A tyrosine in a loop of archease, from the TACK group of archaea, marked the site for this nanobody. Around it lay a proline, leucines and several acidic side chains. All structures and binding outcomes here came from computation, and none was measured.

Target sequence: MVSMTGGYRFLPHTADIKVEAWGSDLEEAFKYAGIAFSDIIVDVSKVKKKLSREFDADGGDIQELLYNFIERLILFVDLENIIFSDFNIDMKKASTYILNCTAYGDYIDPDIHGYKTLVKAITYHEMEIIEMPEKILIRYVVDI

Starting nanobody: EVQLVESGGGLVQAGGSLRLSCVASGITVEDHRIAWYRQPPGNERDWVATIWKSYINYADSVKGRFTVSRDNAKNTLYLQMNSLEPEDTATYYCWDMNAIIWGQGTLVTVSS

Here is the predicted structure of the unmutated complex.
């Protein structure tokens, strides 16, 4: 049995939704950032792994990589009607930071998945990536 | 009060065409993300298409046969269904993603 060291929570915000996600490394922190994104839109605990999608993202720094990763998730919702409940993420640094992801989820059914709200965009406003002993902490804000 | 009212369903022979309407009140359809869903008898609800601004996306099963359009003056969405097949038989709903509301649905029956 592998113990889980990552997680997420929603922080107080006036008009938008702010996510705080963490893990023992960047890959785990990004995984929970993605799960948190889905939990904004639906009850992520109701999303079974009926399909998968492979995709990549890149960025010149980790903040840009996070922005592009979450933006890809927004596009899956907007363009394919797909929401994800789990992620397998592999990251590397080459000339840029590169993320390769297999994401697992389902087509959205508003009633089965408990539709909550629409996410319009991710912003760089208040975005943080904080390296702590044995923990990576991510904070980001989405417009709703 | 936001309402979506579908109409235009009916009985049609395979190979035929039908145009569904989704009339909205309490919102401006141009400003919202709105989807068509369908529920075949005894089955789960399936996504058909979504429209937002100038972006329109279709499920693979209906690409090339179904077309979504919008008439902003009438605050109405349309679903033009061509080359209908018996498996297209379903109750068709429009769903407003912003307002979190379903229409009542309109039944389409495609006979062989």
């Amino acid at each position: 049995m592998v113990s889980m060291t990552g997680g997420y929570r929603f922080l107080p915000h006036t008009a938008d939704i702010k996510v705080e996600a963490w893990g023992s490394d960047l890959e785990e922190a990004f995984k929970y950032a993605g799960i948190a994104f889905s939990d904004i839109i639906v009850d992520v605990s109701k999303v079974k792994k009926k399909l998968s999608r492979e995709f990549d993202a890149d960025g010149g720094d980790i903040q840009e990589l996070l922005y592009n990763f979450i933006e890809r998730l927004i596009l899956f919702v907007d363009l394919e009607n797909i929401i994800f409940s789990d992620f397998n993420i592999d990251m590397k640094k080459a000339s840029t930071y590169i993320l390769n992801c297999t994401a697992y989820g389902d087509y959205i059914d508003p009633d089965i998945h408990g539709y909550k709200t629409l996410v319009k965009a991710i912003t760089y406003h208040e975005m943080e990536i904080i390296e702590m002993p044995e923990k990576i902490l991510i904070r980001y804000v989405v417009d709703i | 009060e936001v309402q979506l009212v579908e109409s235009g369903g009916g009985l049609v022979q395979a190979g035929g065409s039908l145009r569904l309407s989704c009339v909205a009140s309490g919102i401006t359809v141009e400003d919202h993300r709105i989807a068509w869903y369908r529920q075949p008898p005894g089955n789960e609800r399936d996504w058909v298409a979504t429209i937002w601004k100038s972006y329109i996306n279709y499920a693979d099963s209906v690409k090339g046969r179904f077309t979504v359009s919008r008439d902003n003056a009438k605050n109405t969405l349309y679903l033009q269904m061509n080359s209908l097949e018996p498996e297209d038989t379903a109750t068709y709903y429009c769903w407003d993603m912003n307002a979190i509301i379903w229409g009542q649905g309109t039944l389409v029956t495609v006979s062989s």

Numbering runs sequentially along each chain, without an antibody scheme. In the starting model, the nanobody's Trp95, Met97 and Ile100, all in CDR3, gathered around that tyrosine, target Tyr115. Its Arg33 in CDR1 paired with target Asp78, its Asn57 in CDR2 rested against target Leu79, and its framework supplied further contacts. Each variant was made by mutating the reference, the best nanobody up to that point.

## Variant 1: positions 33 and 97

With asparagine in place of both Arg33 and Met97, predicted binding outperformed the starting design. Asn33 gave up the salt bridge to target Asp78 but still touched target Leu118. Asn97 kept methionine's backbone hydrogen bond and packing with target Tyr115, while adding a side-chain hydrogen bond to it and contact with Leu118. That may have outweighed the lost salt bridge, though neither mutation was tested alone. Both were carried forward.

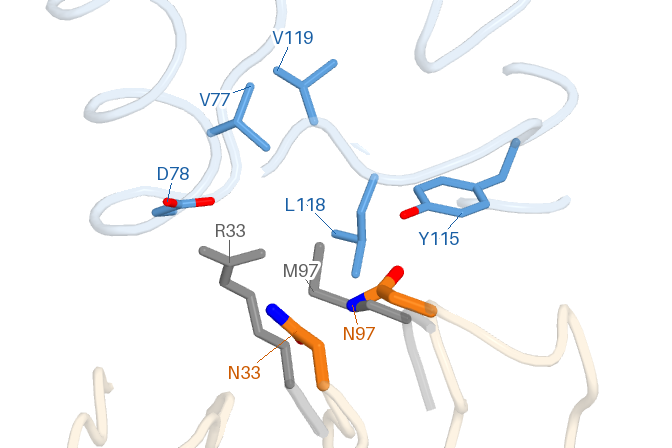
Asparagine in place of Arg33 and Met97 near target Asp78, Tyr115 and Leu118, with old side chains gray, new ones orange and target residues blue. Only one of the repeated predictions is pictured each time, with dashes for its possible hydrogen bonds; a bond that most other predictions lack is treated as absent in the text.

## Variant 2: position 56

There was reason to expect that lysine in place of Ile56 made binding far weaker. The variant could not be placed reliably on the target and was dropped. Ile56, in CDR2, had made no lasting target contact, so the contacts did not explain the loss.

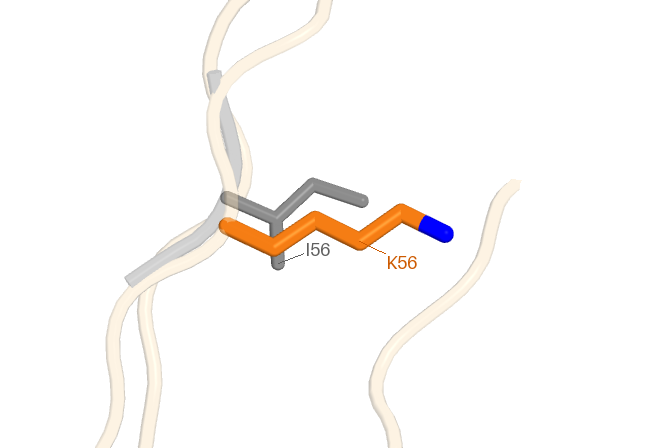
Lysine in place of Ile56, with no target residue near enough to draw.

## Variant 3: positions 97 and 100

Relative to the reference, alanine in place of Asn97 and lysine in place of Ile100 greatly weakened the predicted association. No dependable model of the complex emerged, and neither was kept. Both original residues had touched target Tyr115. Alanine cannot hydrogen-bond through its side chain, and lysine brings charge where isoleucine offered hydrocarbon, so either could have been responsible.

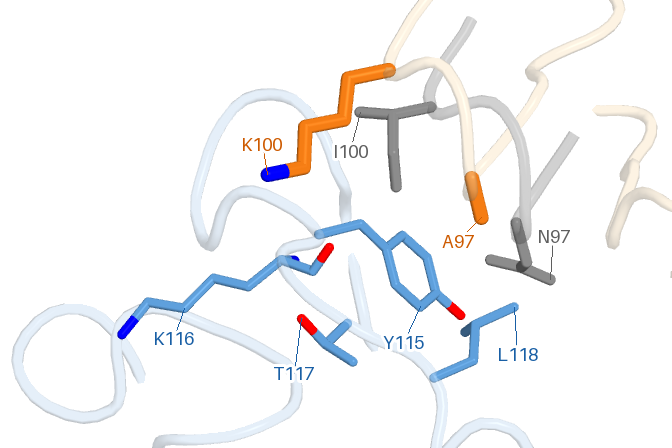
Alanine in place of Asn97 and lysine in place of Ile100, near target Tyr115, Lys116 and Leu118.

## Variant 4: position 57

Glutamine in place of Asn57 made modelled binding far weaker. Asparagine had rested against target Leu79, whereas the variant's position on the target was uncertain. Glutamine carries the same amide one carbon farther out, and the contacts did not show why that mattered. The reference stood.

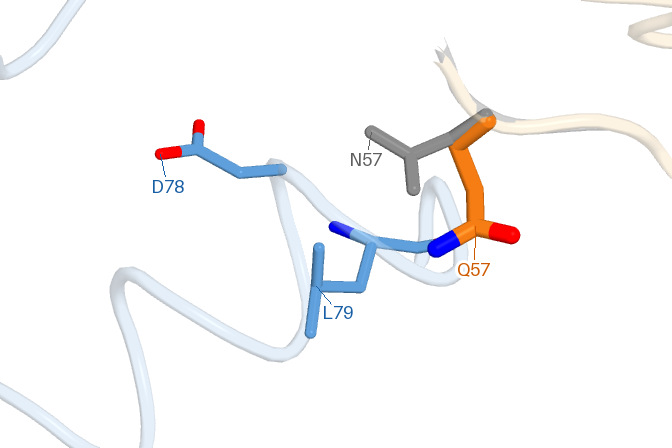
Glutamine in place of Asn57, overlaid on the earlier pose beside target Asp78 and Leu79.

## Variant 5: positions 33 and 100

It would seem that aspartate in place of Asn33 and threonine in place of Ile100 left predicted affinity much lower. Without a reliable binding geometry, the causes could only be inferred. Asn33 had touched target Leu118, and an acid there might be repelled by nearby target Asp78. Threonine also offered less hydrocarbon to target Tyr115. Both were discarded.

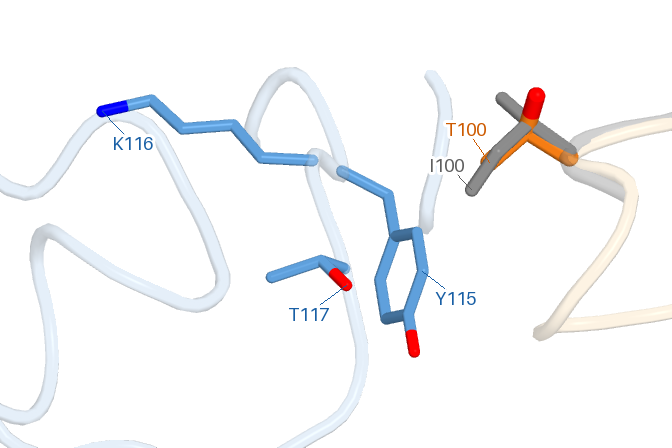
Threonine in place of Ile100, overlaid on the earlier pose near target Tyr115 and Lys116.

## Variant 6: positions 54 and 57

With glycine in place of Ser54 and serine in place of Asn57, the interface was predicted to bind better. Position 54 made no persistent target contact before or after. Ser57 still touched target Leu79 and gained a hydrogen bond to its backbone. That bond was a plausible contributor, but glycine might also have helped by letting CDR2 bend differently. Both entered the reference.

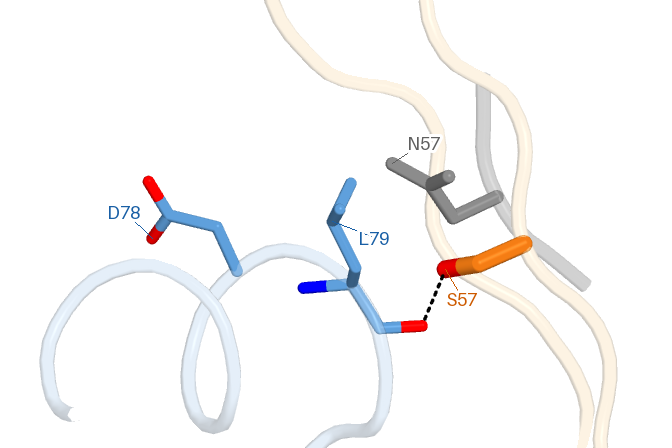
Serine in place of Asn57 beside target Asp78 and Leu79.

## Variant 7: positions 53 and 97

With asparagine in place of Lys53 and aspartate in place of Asn97, computed binding fell far short of the reference. The complex could not be modelled with confidence, and the pair was dropped. Lys53, in CDR2, had only grazed target Lys120, whereas Asn97 had lain against target Tyr115 and bonded to it through the backbone. Aspartate has nearly asparagine's shape, but its charge is costly to shield from water.

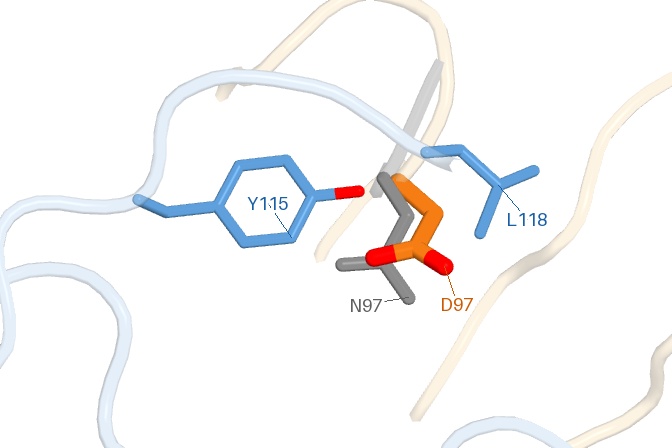
Aspartate in place of Asn97, overlaid on the earlier pose near target Tyr115 and Leu118.

## Variant 8: positions 53 and 97

Arginine in place of Lys53, with aspartate in place of Asn97, was expected to make binding far weaker. Again no trustworthy arrangement emerged, and the reference stood. Preserving the positive charge at 53 did not help, which cast suspicion on the shared Asp97 beside target Tyr115, though it was never tested alone.

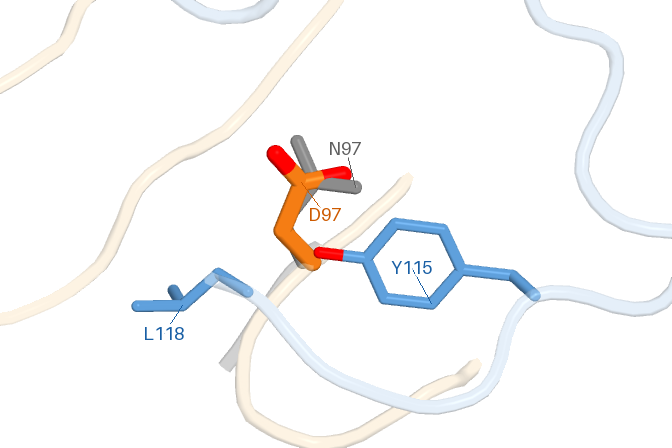
Aspartate in place of Asn97 near target Tyr115 and Leu118.

## Variant 9: position 98

Relative to the reference, phenylalanine in place of Asn98 weakened the modelled association. Asparagine, in CDR3, had only brushed target Leu118, while the ring settled against it. Such hydrophobic contact usually helps, so the contacts did not account for the result. Asn98 stayed.

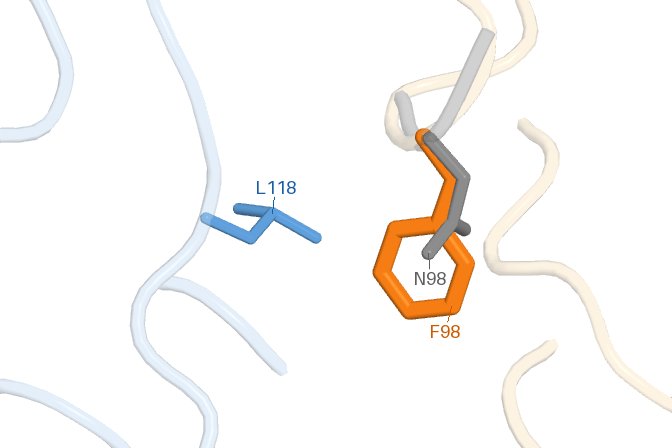
Phenylalanine in place of Asn98 beside target Leu118.

## Variant 10: position 33

Lysine in place of Asn33 made predicted binding stronger. It kept the contact with target Leu118 and restored a salt bridge to target Asp78. Lysine probably suited this spot because its hydrocarbon stem could lie by the leucine while its charged tip reached the acid. It joined the reference.

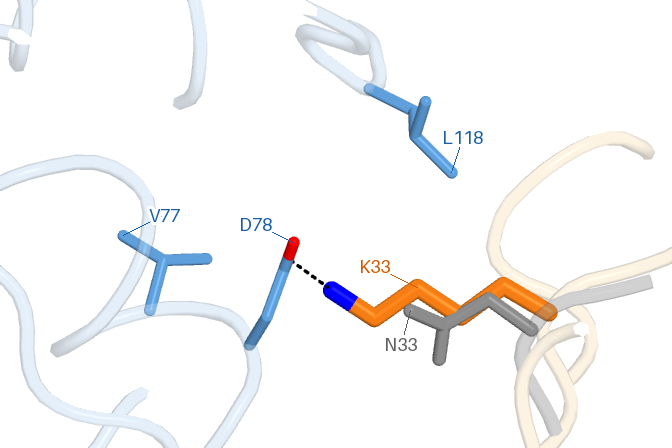
Lysine in place of Asn33 near target Val77, Asp78 and Leu118.

## Variant 11: positions 33 and 95

Arginine in place of Lys33 and tyrosine in place of Trp95 appeared to leave computed affinity much lower. Arg33 still touched target Leu118 but traded the Asp78 salt bridge for a hydrogen bond to the backbone of target Val77. The smaller Tyr95 retained contact with target Pro110 but lost Tyr115, and the nanobody's Asn97 lost its backbone bond to Tyr115 too. Arginine had reached Asp78 in the starting design, so it was not inherently unable to do so. Neither mutation was kept.

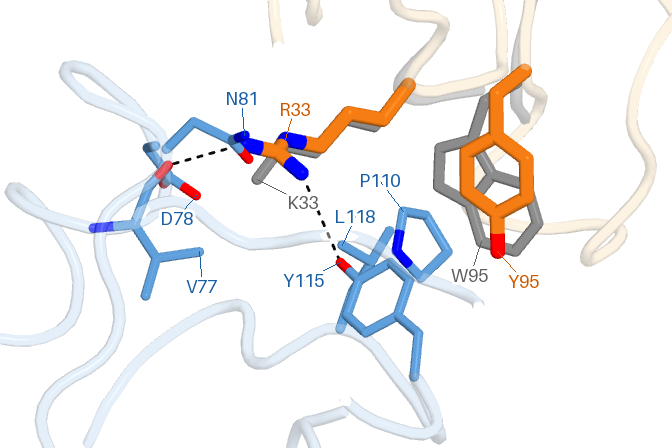
Arginine in place of Lys33 and tyrosine in place of Trp95, near target Val77, Asp78, Pro110 and Tyr115.

## Variant 12: positions 95 and 98

With tyrosine in place of Trp95 and arginine in place of Asn98, the interface was predicted to bind far worse. The model settled on no convincing placement, and both were dropped. Trp95 had spanned target Pro110 and Tyr115, while Asn98 had scarcely met target Leu118. Losing the broad indole ring was a likely cause, although arginine could have contributed.

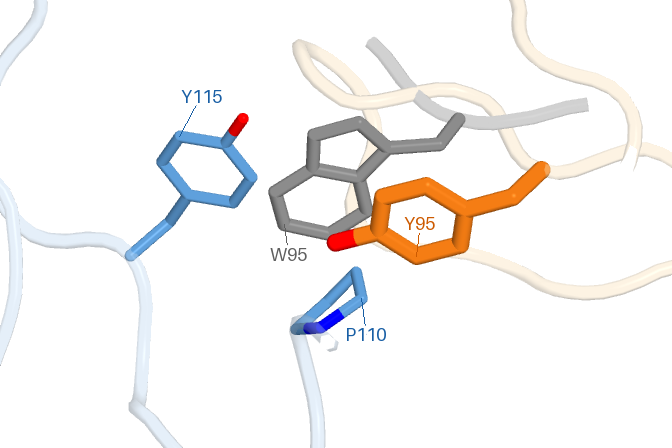
Tyrosine in place of Trp95 near target Pro110 and Tyr115.

## Variant 13: positions 57 and 100

With asparagine in place of Ser57 and lysine in place of Ile100, modelled binding badly underperformed the reference. Asn57 matched serine's contacts, which by then were packing with target Leu79 and a hydrogen bond to the backbone of target Asp78. Lys100 still touched target Tyr115 and gained a bond to the backbone of target Lys116, but the nanobody's Asn97 lost its backbone bond to Tyr115. The new bond may have come at the cost of CDR3's fit. The reference was unchanged.

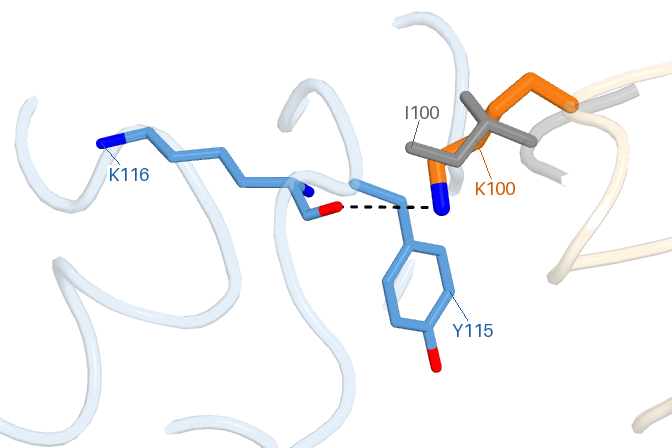
Lysine in place of Ile100 near target Tyr115 and Lys116.

## Variant 14: position 33

There was reason to expect that phenylalanine in place of Lys33 made binding far weaker. The variant had no well-defined position on the target. A rigid, uncharged ring could not replace the salt bridge to target Asp78, and may have fitted poorly beside target Leu118. Lys33 stayed.

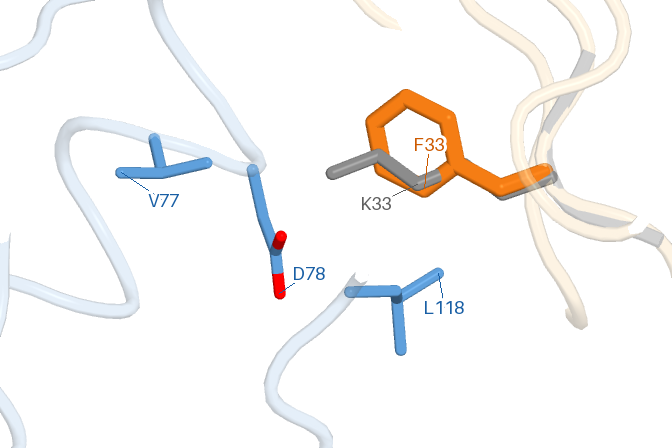
Phenylalanine in place of Lys33, overlaid on the earlier pose near target Val77, Asp78 and Leu118.

## Variant 15: position 57

Relative to the reference, tyrosine in place of Ser57 strengthened the predicted association. The hydrogen bond to the backbone of target Asp78 disappeared, but tyrosine lay against both Asp78 and Leu79. Covering this helical surface with a flat ring was apparently worth more than that bond, and length alone could not explain glutamine's earlier result. Tyr57 was carried forward.

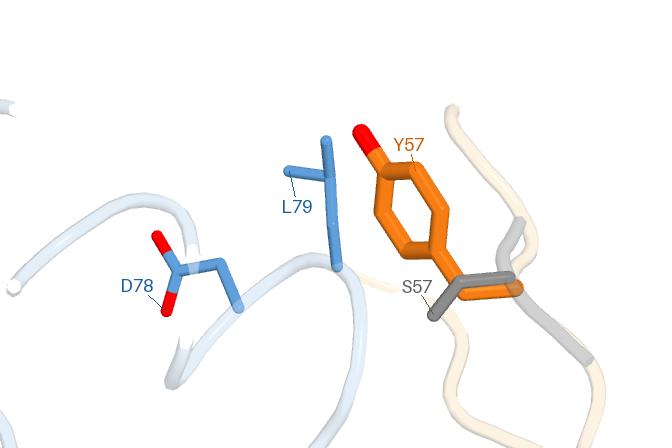
Tyrosine in place of Ser57 beside target Asp78 and Leu79.

## Variant 16: position 95

Proline in place of Trp95 made computed binding far weaker. No credible complex was obtained, and Trp95 was retained. Proline was probably too small to span target Pro110 and Tyr115, and its constrained backbone may have distorted the base of CDR3.

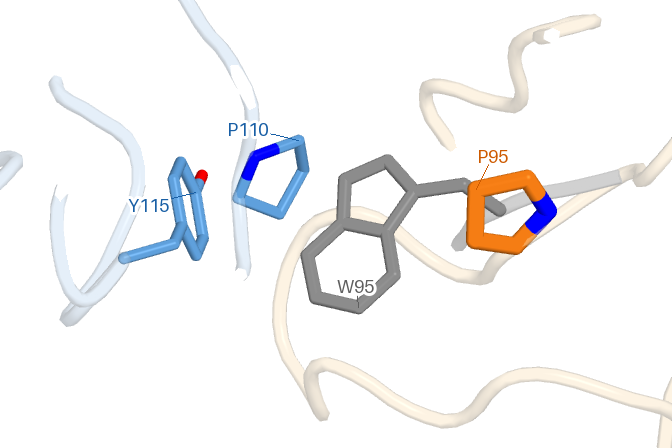
Proline in place of Trp95, overlaid on the earlier pose near target Pro110 and Tyr115.

## Variant 17: positions 33 and 100

It would seem that arginine in place of Lys33 and proline in place of Ile100 left predicted affinity much lower. The binding geometry was unresolved, and both were dropped. Lys33 had paired with target Asp78, and Ile100 had touched target Tyr115. Arginine preserved the charge, whereas proline could have reshaped CDR3, but their effects were not separable.

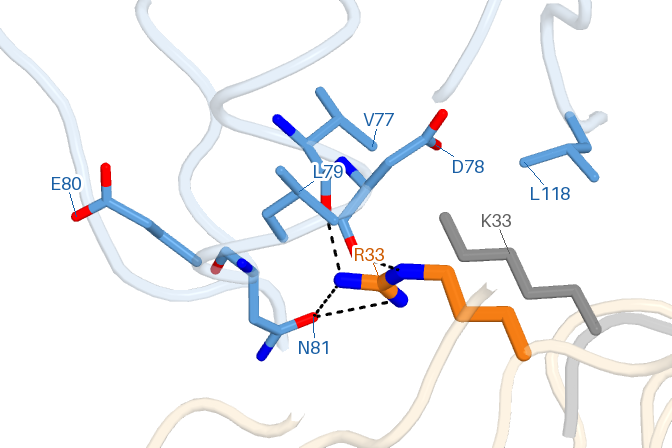
Arginine in place of Lys33 near target Val77, Asp78 and Leu118.

## The final design and what the site favored

Variant 15 was the best overall, with a confidently modelled interface and far better predicted binding than the start. It carried lysine in place of Arg33, glycine in place of Ser54, tyrosine in place of Asn57 and asparagine in place of Met97.

Final nanobody: EVQLVESGGGLVQAGGSLRLSCVASGITVEDHKIAWYRQPPGNERDWVATIWKGYIYYADSVKGRFTVSRDNAKNTLYLQMNSLEPEDTATYYCWDNNAIIWGQGTLVTVSS

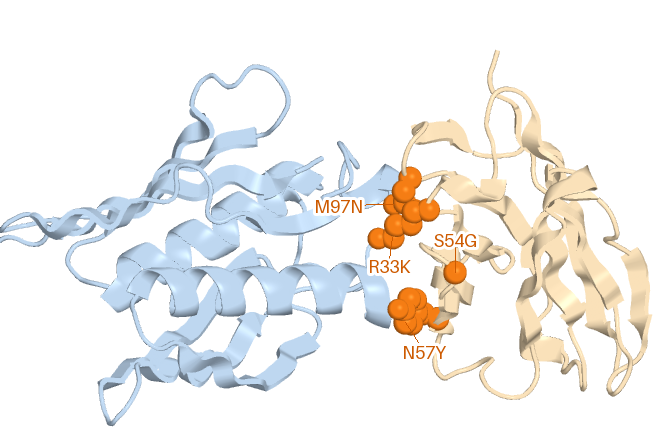
The final complex, with the target pale blue, the nanobody pale orange and side chains that differ from the start as orange spheres.

The predictions favored surrounding target Tyr115 with a broad aromatic at nanobody position 95, a neutral hydrogen-bonding residue at 97 and a branched hydrophobic one at 100, although replacements at 97 and 100 always came with another mutation. On the target's helix, they favored lysine at 33 to pair with Asp78 and tyrosine at 57 to cover Asp78 and Leu79.

The nanobody's framework contacts persisted but were never tested by mutation. Tyr37 hydrogen-bonded to target Asn81 and the Ile108 backbone, Trp47 lay against target Glu80 and Asn81, and Trp102 met target Pro110 and Asp111. Glu44 paired with target Lys50, and Arg45 with target Asp109 and Asp111.

The predictions argued against phenylalanine at 33 or 98, lysine at 56, glutamine at 57 and proline at 95. Less conclusively, they disfavored tyrosine at 95, an acid at 33 or 97, replacing Ile100, and any change that cost Asn97 its backbone bond to target Tyr115.